Biochemist: The target is a bacterial response regulatory domain-containing protein.

Target sequence: MPHILLVDDEEALRESLTYTLQKEGYIVTTAGDGMSAIKQFHKQVPDIILLDLMLPGIDGMEVCWRLRAFSDIPIVMLTAKDQDIEKIWGLEAGADDYITKPFSTRELLARIKAVLRRRTDEKKGDANSIAGEQGNTNAEEQIRKF

Starting minibinder sequence: SRRERYIRMLRRILRKLRRYFRAQARKSGLSSDDEFIAAAEGSDPSDTSSEARTVRRALRWYKIPKRLLREARAAQ

Co-folded model of the target and the binder:
Amino acid sequence: MPHILLVDDEEALRESLTYTLQKEGYIVTTAGDGMSAIKQFHKQVPDIILLDLMLPGIDGMEVCWRLRAFSDIPIVMLTAKDQDIEKIWGLEAGADDYITKPFSTRELLARIKAVLRRRTDEKKGDANSIAGEQGNTNAEEQIRKF
Amino acid sequence: SRRERYIRMLRRILRKLRRYFRAQARKSGLSSDDEFIAAAEGSDPSDTSSEARTVRRALRWYKIPKRLLREARAAQ
């Protein structure tokens, strides 16, 4: 049963999304700010993180960057449409996907499933290709593939 | 290794932010990204335009990976 860490400072949204995700069979833990998210991550490592960009204290982008020091688990950023991620960074900022607010329940669930399915496919491919990747000067090419 | 990928990610982030600042410098008639950064840090914080907010976010995001990169290197 996949475990989702949901990080959003808006209590009503956090409660509504938690209910929706639990009905779909996910285990859900939550955090209301960036430092709490990092603490919760270490307390119980999730299978995927839903991470709001706009958080009090350290923002979601910093949370994403800090978590990447420790983990490659999937991170899906929740962003406002007029945020400058699309202008500056897109998916290259270390997140696996971005969802623009407002979003539907159906869109959110579809993105979670797609990200988790992609991770499963990568595990199958990694069994066959890990030795080849290590043999290349792929530090920079791995960054481009990211 | 994870550490090597992390450091490369932070460097890539910094390169993209400096590219953004160089483009902004050209639009503003400045000669370098460093000049733009200095001018932007002294700008009016009460300016609520979309462009000003974008620049302030980019400045904040520029300082974070610089700090994280310094910390990641020092931990070796």
């Amino acid at each position: 049963m996949p475990h989702i860490l949901l990080v959003d400072d808006e209590e009503a949204l956090r409660e509504s999304l938690t209910y929706t995700l639990q009905k779909e069979g996910y285990i859900v833990t939550t955090a209301g700010d960036g430092m709490s998210a990092i603490k919760q991550f270490h307390k119980q490592v999730p299978d995927i993180i839903l991470l709001d960009l706009m958080l009090p204290g350290i923002d979601g982008m910093e949370v994403c960057w800090r978590l990447r020091a420790f983990s490659d688990i999937p991170i899906v950023m929740l962003t406002a449409k007029d945020q400058d991620i699309e202008k500056i960074w897109g998916l290259e900022a270390g997140a696996d996907d971005y969802i623009t607010k407002p979003f539907s329940t159906r869109e959110l669930l579809a993105r979670i499933k797609a990200v988790l399915r992609r991770r499963t496919d990568e595990k199958k491919g990694d069994a066959n290709s890990i030795a080849g990747e290590q043999g290349n000067t792929n530090a920079e090419e791995q960054i481009r593939k990211f | 290794s994870r550490r090597e990928r992390y450091i490369r990610m932070l460097r890539r982030i910094l390169r993209k932010l400096r590219r953004y600042f160089r483009a902004q410098a050209r639009k503003s008639g400045l000669s370098s990204d460093d000049e733009f950064i200095a001018a932007a840090e002294g700008s009016d914080p009460s300016d609520t335009s979309s462009e000003a907010r974008t620049v302030r976010r980019a400045l904040r995001w520029y300082k974070i990976p610089k700090r994280l990169l310094r910390e990641a290197r020092a931990a070796q």

Structural biologist: All the structures and changes in binding discussed here are computed predictions, with no measurement behind them.

Biochemist: How does the first trial, Tyr20Phe + Arg73Leu in the binder, turn out?

Structural biologist: Predicted binding is greatly reduced. In the starting design, Tyr20 on helix 1 rests against target Ile88, while Arg73 on helix 3 has no lasting partner on the target. The variant cannot be placed reliably, so its contacts offer no explanation.

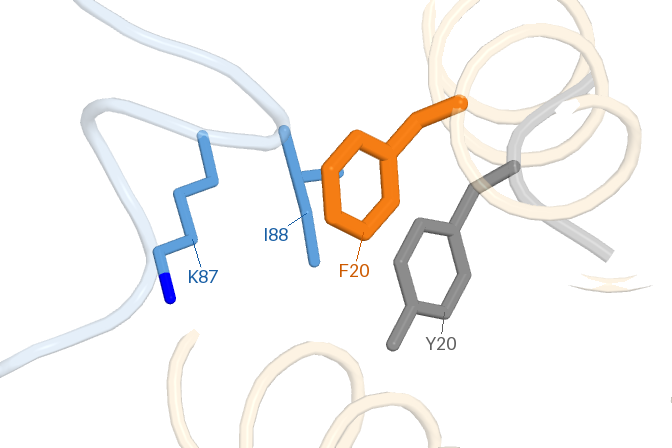
Tyr20Phe overlaid on the earlier pose near target Lys87 and Ile88, with the old side chain gray, the new one orange and target residues blue. Throughout, dashed lines are the polar contacts of just the one model drawn; the text follows the consensus of the predictions, so the two can differ.

Biochemist: What about Ala58Leu + Ile64Leu?

Structural biologist: It ranks lower than the start. On helix 3, position 58 goes from grazing target Ile88 to grazing Ile85, and Leu64 meets target Glu62 and Trp65 as isoleucine does. Side-chain shape may matter, but neither mutation can be singled out.

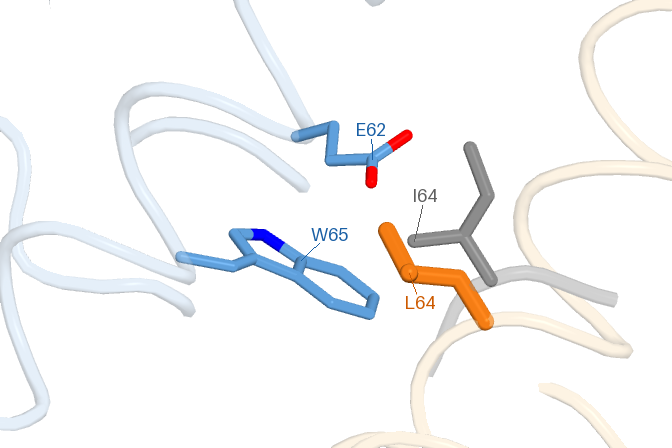
Ile64Leu beside target Glu62 and Trp65.

Biochemist: And Arg8Trp + Thr54Tyr?

Structural biologist: Predicted binding is reduced. Position 8 on helix 1 has no stable target contact either way. Thr54 on helix 3 hydrogen-bonds to target Asp84, whereas tyrosine lies against target Ile85 in a shifted pose. The ring may be too bulky to preserve that bond.

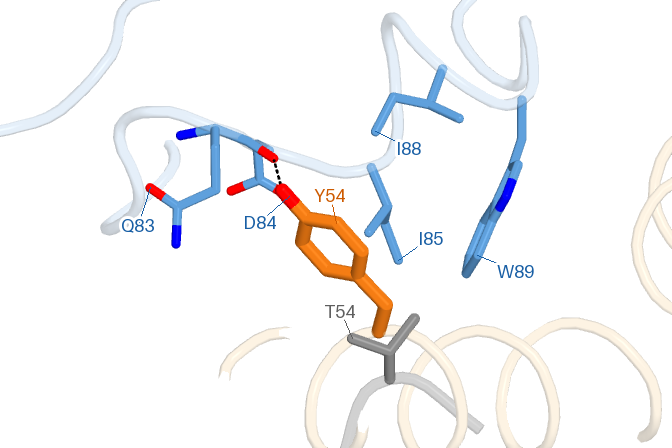
Thr54Tyr with target Gln83, Asp84, Ile85, Ile88 and Trp89.

Biochemist: What does Ser50Lys do?

Structural biologist: It leaves predicted binding essentially unchanged. Unlike serine, this helix 3 lysine reaches target Asp82 to form a salt bridge, and binder Ile13 picks up target Leu91. The charge pair may only repay the cost of shedding water.

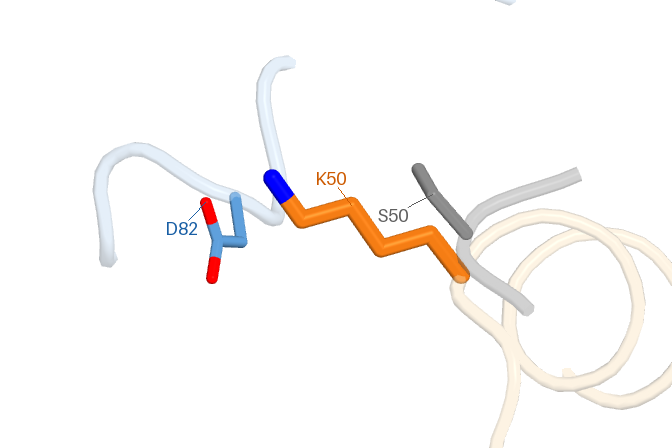
Ser50Lys near target Asp82.

Biochemist: How does Met9Phe fare?

Structural biologist: Predicted binding is improved, making this the best design so far. On helix 1, phenylalanine keeps methionine's contacts with target Trp65 and Arg68 and adds Gly94. A rigid aromatic ring plausibly fills this patch better than a flexible chain. Elsewhere, binder Arg2 gains a hydrogen bond to the backbone of target Phe70, and binder Ile13 and Lys16 gain contacts with target Ala93 and Trp89, respectively.

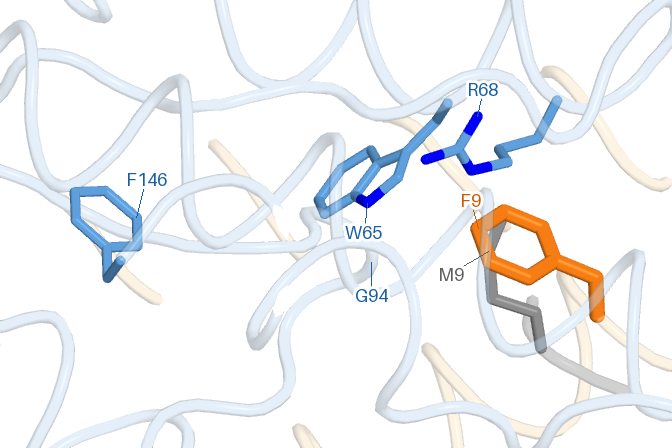
Met9Phe with target Trp65, Arg68, Gly94 and Phe146.

Biochemist: With Phe9 in place, what comes of Lys16Glu + Pro65Gly?

Structural biologist: The pair ranks higher, and both mutations are carried forward. Position 16 on helix 1 stays against target Trp89 but gives up its contact and salt bridge with target Glu92. On helix 3, glycine only brushes target Trp65, where proline packs against it. These losses don't explain the gain. Removing proline might ease strain in the helix, but neither mutation is tested alone.

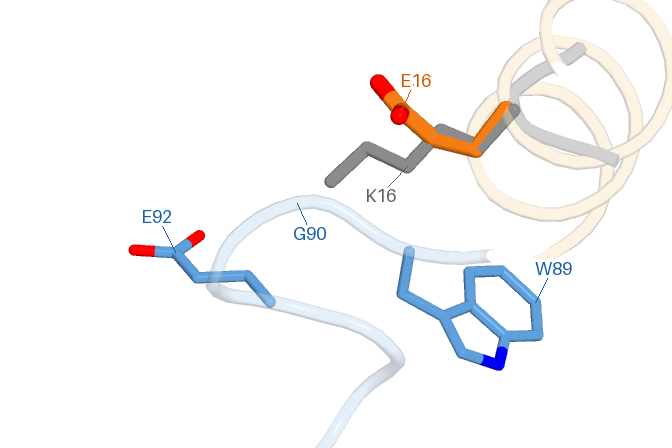
Lys16Glu with target Trp89, Gly90 and Glu92.

Biochemist: What happens with Ile13Val?

Structural biologist: It ranks about level with the best design so far. The shorter helix 1 side chain loses target Ala93 but still meets Trp65 and Trp89, which suggests that the tryptophans are its more important partners.

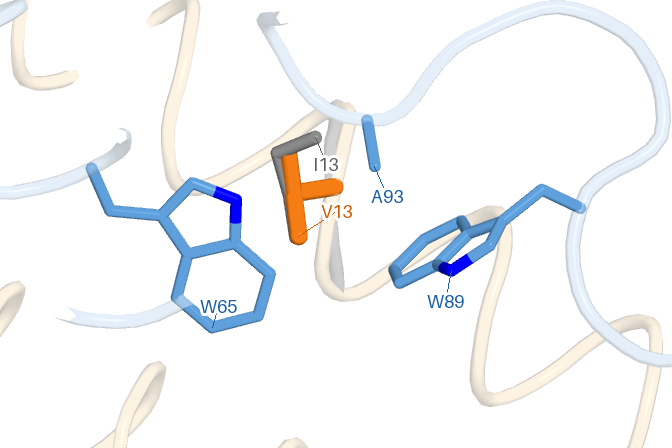
Ile13Val near target Trp65, Trp89 and Ala93, with the old binder overlaid on the new pose.

Biochemist: And Arg57Gln + Leu68Asp?

Structural biologist: Predicted binding is sharply reduced, and no dependable pose emerges. Both sit on helix 3, where Arg57 only skims target Asp82 and Leu68 lies against target Trp65 and Arg66. Putting a charge against the tryptophan could be costly, though either mutation may contribute.

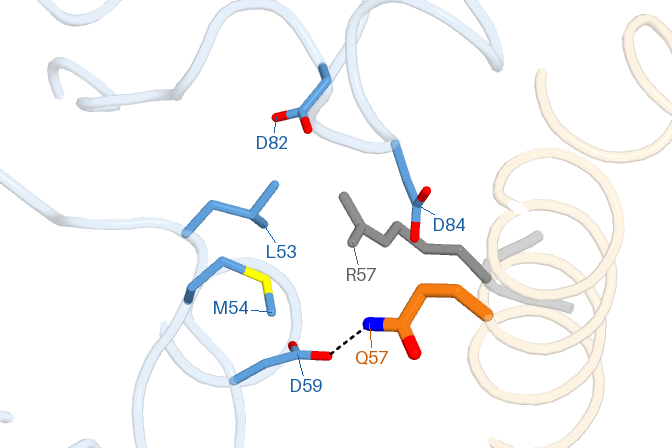
Arg57Gln with target Leu53, Met54, Asp59, Asp82 and Asp84.

Biochemist: Where does Tyr6Trp + Ile13Tyr rank?

Structural biologist: Much lower. On helix 1, Trp6 retains tyrosine's hydrogen bond to the target Trp65 backbone and its packing with Trp65, Arg68 and Ala69. Tyr13 adds target Glu92 to isoleucine's partners. Some contacts appear elsewhere, but binder Phe9, Tyr20 and Thr54 lose target Arg68, Lys87 and Ile88, respectively. Two larger side chains may crowd the interface.

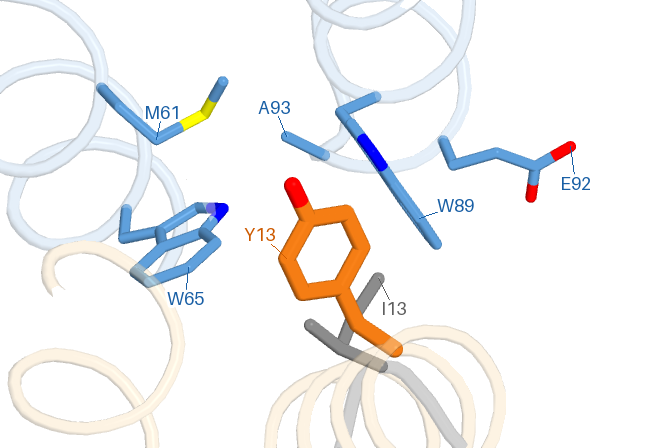
Ile13Tyr near target Met61, Trp65, Trp89, Glu92 and Ala93, with the old binder overlaid on the new pose.

Biochemist: What is the effect of Ser50Asn?

Structural biologist: Predicted binding is about the same. Serine only grazes target Asp84 and asparagine finds no regular partner, as might be expected at the rim of an interface.

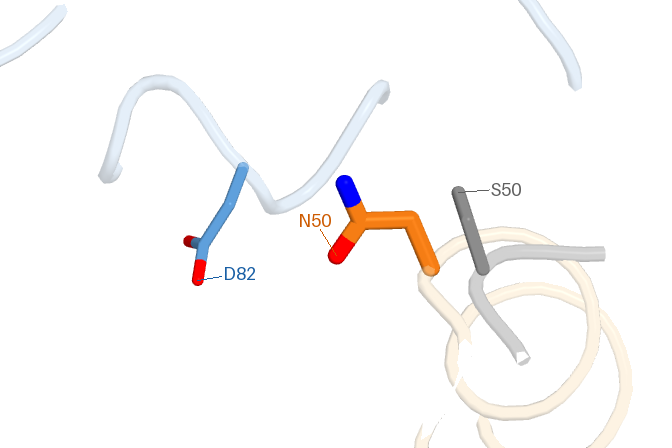
Ser50Asn with target Asp82.

Biochemist: How about Tyr20Phe + Trp61Tyr?

Structural biologist: That design is inferior by the score. Trp61 on helix 3 nestles among target Leu53, Met61, Trp65, Ile85, Ile88 and Trp89 and hydrogen-bonds to Asp59. Tyrosine keeps that bond and touches target Glu86, but loses Leu53, both isoleucines and Trp89. Binder position 20 moves from target Lys87 and Ile88 to Trp89, and binder Thr54 loses its bond to target Asp84. The smaller ring at 61 may underfill a hydrophobic pocket, although this trial doesn't isolate it.

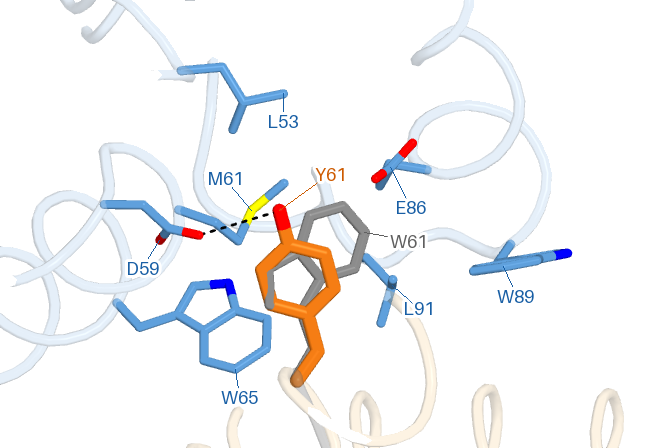
Trp61Tyr with target Leu53, Asp59, Met61, Trp65, Glu86, Trp89 and Leu91.

Biochemist: What does Phe9Asp + Ile13Val give?

Structural biologist: Reduced predicted binding. Asp9 leaves the target patch of Trp65, Arg68 and Gly94 and scarcely reaches Glu92. The pose shifts, Val13 trades target Trp89 for Glu92, and binder Glu16 and Tyr20 lose their packing. Since Ile13Val alone is neutral, aspartate is the likely cause, probably being too short and too charged to cover target Trp65.

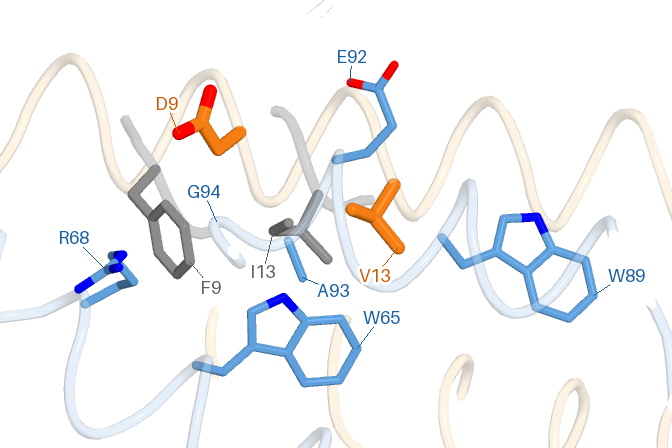
Phe9Asp + Ile13Val with target Trp65, Arg68, Trp89, Glu92, Ala93 and Gly94.

Biochemist: And Arg2Gln?

Structural biologist: The ranking hardly moves. At the start of helix 1, arginine's packing against target Phe70 gives way to hydrogen bonds with the backbone of target Ala69 and Phe70, apparently an even exchange.

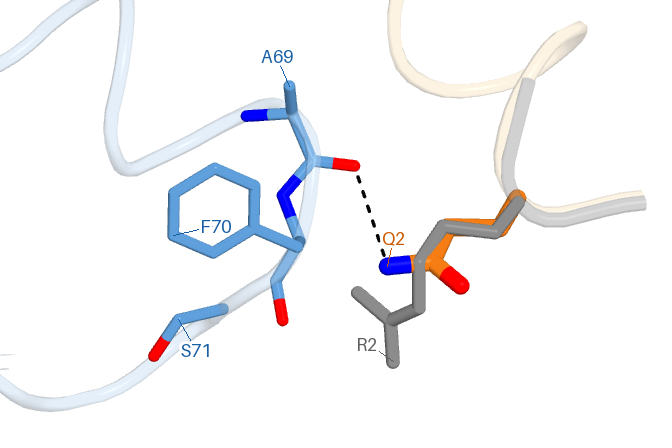
Arg2Gln beside target Ala69, Phe70 and Ser71.

Biochemist: How does Arg5Pro compare?

Structural biologist: Predicted binding is effectively unchanged. Neither residue holds a target contact here, while binder Arg2 gains a hydrogen bond to the target Arg68 backbone. Proline often disrupts helices, but may be tolerated this near the beginning of one.

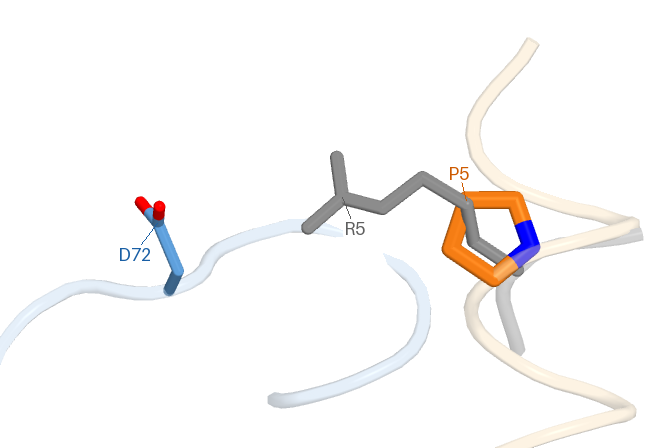
Arg5Pro with target Asp72.

Biochemist: What about Tyr20Phe by itself?

Structural biologist: It ranks alongside the best design so far. Either ring lies against target Lys87 and Ile88, so the hydroxyl seems dispensable. That points to Trp61Tyr, or the combination, in the earlier pairing. It also casts suspicion on Arg73Leu, though that trial has a different parent design.

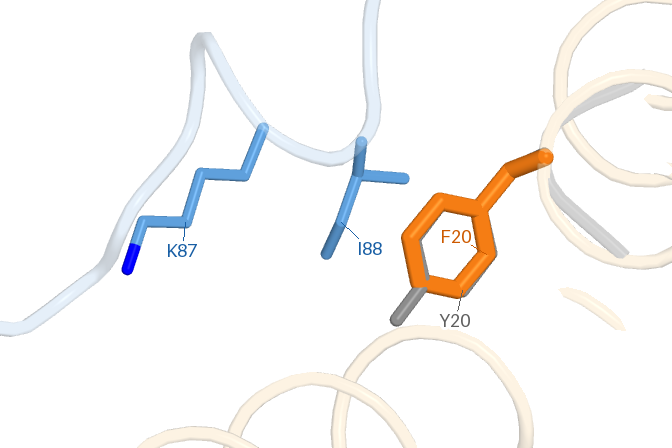
Tyr20Phe beside target Lys87 and Ile88.

Biochemist: What comes of Tyr6Glu + Arg53Tyr?

Structural biologist: A large reduction in predicted binding. Glu6 keeps only target Ala69, losing Trp65, Arg68 and the backbone hydrogen bond. On helix 3, where Arg53 has no stable target partner, tyrosine meets target Lys81 and Gln83 and hydrogen-bonds to Glu86. The pose shifts, and binder Glu16, Tyr20 and Thr54 all lose contacts. The gains apparently cannot offset the losses.

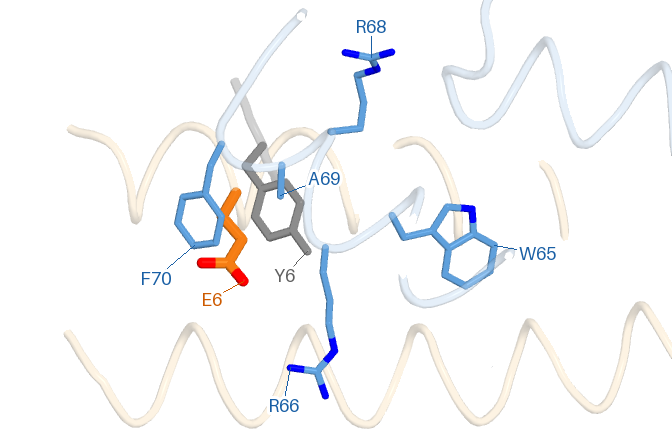
Tyr6Glu with target Trp65, Arg66, Arg68, Ala69 and Phe70.

Biochemist: And Arg2Tyr + Tyr6Leu?

Structural biologist: It is far inferior by the score. Tyr2 extends from target Phe70 to Ser71 and Asp72. Leu6 keeps target Arg68 and Ala69 but loses both the packing and the hydrogen bond with Trp65. Binder Phe9 also loses target Arg68, and binder Trp61 loses target Ile85. Hydrophobicity alone may not suffice at position 6.

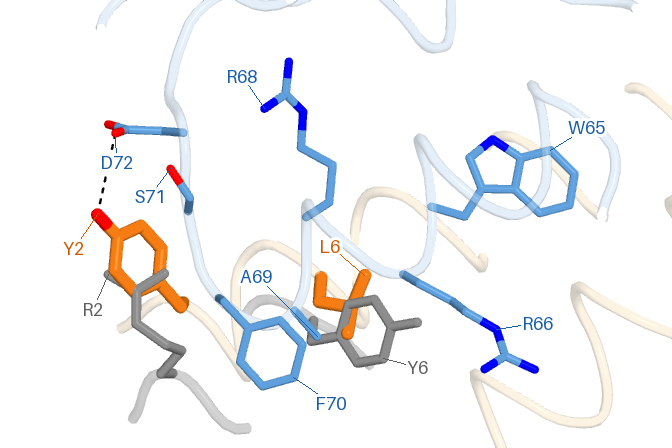
Arg2Tyr + Tyr6Leu with target Trp65, Arg68, Ala69, Phe70, Ser71 and Asp72.

Biochemist: How does Phe9Leu + Ile64Asn do?

Structural biologist: It ranks far lower. Leu9 touches target Arg68 and Ala93 but no longer Trp65 or Gly94. Asn64 hydrogen-bonds to target Glu62 in place of packing against Glu62 and Trp65. Binder Tyr20 and Thr54 also lose packing, while binder Arg2 and Arg5 gain salt bridges to target Asp72. Both mutated positions let go of target Trp65, which plausibly outweighs the new polar contacts.

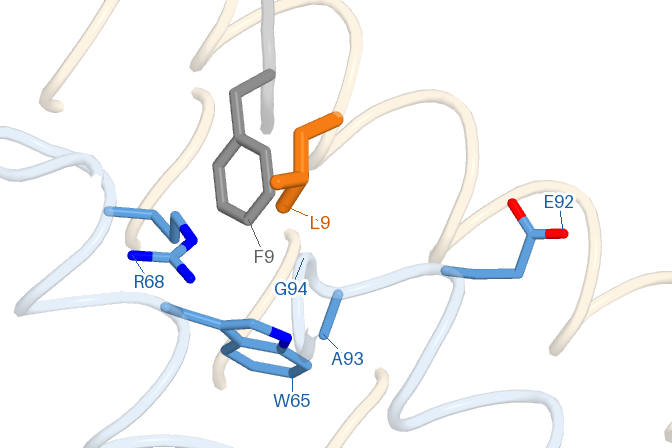
Phe9Leu with target Trp65, Arg68, Glu92, Ala93 and Gly94.

Biochemist: What happens with Tyr6Val?

Structural biologist: Predicted binding is greatly reduced, this time by a change at position 6 alone. There is no trustworthy pose to inspect, but valine's side chain cannot make tyrosine's hydrogen bond and is probably too short to span target Trp65, Arg68 and Ala69.

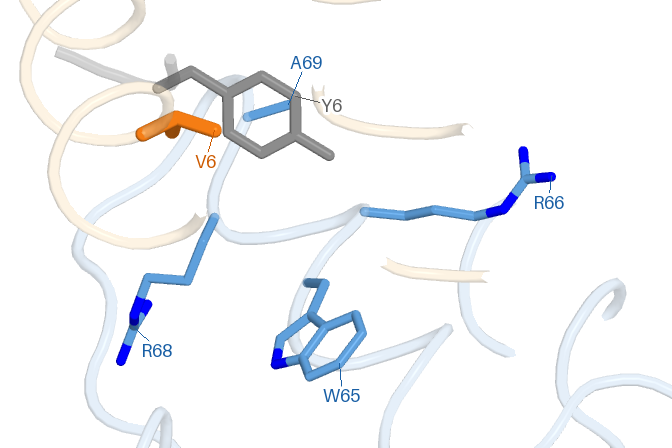
Tyr6Val with target Trp65, Arg66, Arg68 and Ala69.

Biochemist: Which design is best overall?

Structural biologist: Met9Phe + Lys16Glu + Pro65Gly, which ranks far higher than the start and has a confidently predicted interface.

Final sequence: SRRERYIRFLRRILRELRRYFRAQARKSGLSSDDEFIAAAEGSDPSDTSSEARTVRRALRWYKIGKRLLREARAAQ

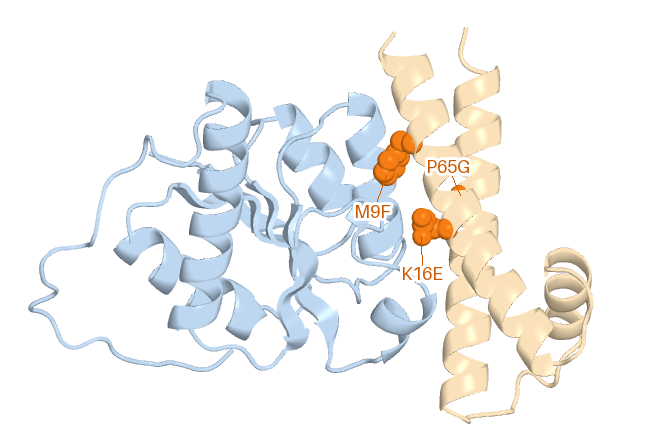
The final complex, with the target pale blue, the binder pale orange and side chains that differ from the start as orange spheres.

Biochemist: So what does this target want from a binder?

Structural biologist: The predictions favor enclosing target Trp65 with aromatic and aliphatic side chains from two helices, namely binder Tyr6, Phe9, Ile13, Ile64 and Leu68. Position 6 does best with tyrosine, which combines packing with a hydrogen bond to the target backbone, and position 9 with phenylalanine. Position 13 accepts isoleucine or valine.

Alongside, they favor binder Trp61, whose large ring covers hydrophobic residues while bonding to target Asp59. Binder Glu16 and Leu17 cover target Trp89, and either tyrosine or phenylalanine at 20 covers target Lys87 and Ile88. Binder Thr54, Arg60 and Arg67 make polar links to target Asp84, Asp59 and Glu62, respectively, though those arginines are untested. Binder positions 2, 5 and 50 tolerate the single mutations tried.

The predictions disfavor valine at 6 and, most likely, aspartate at 9. Less certainly, since the mutations come in pairs, they disfavor shrinking Trp61, enlarging 6 and 13 together, or making 64 or 68 polar. Extra salt bridges at the rim appear to be no substitute for packing around target Trp65.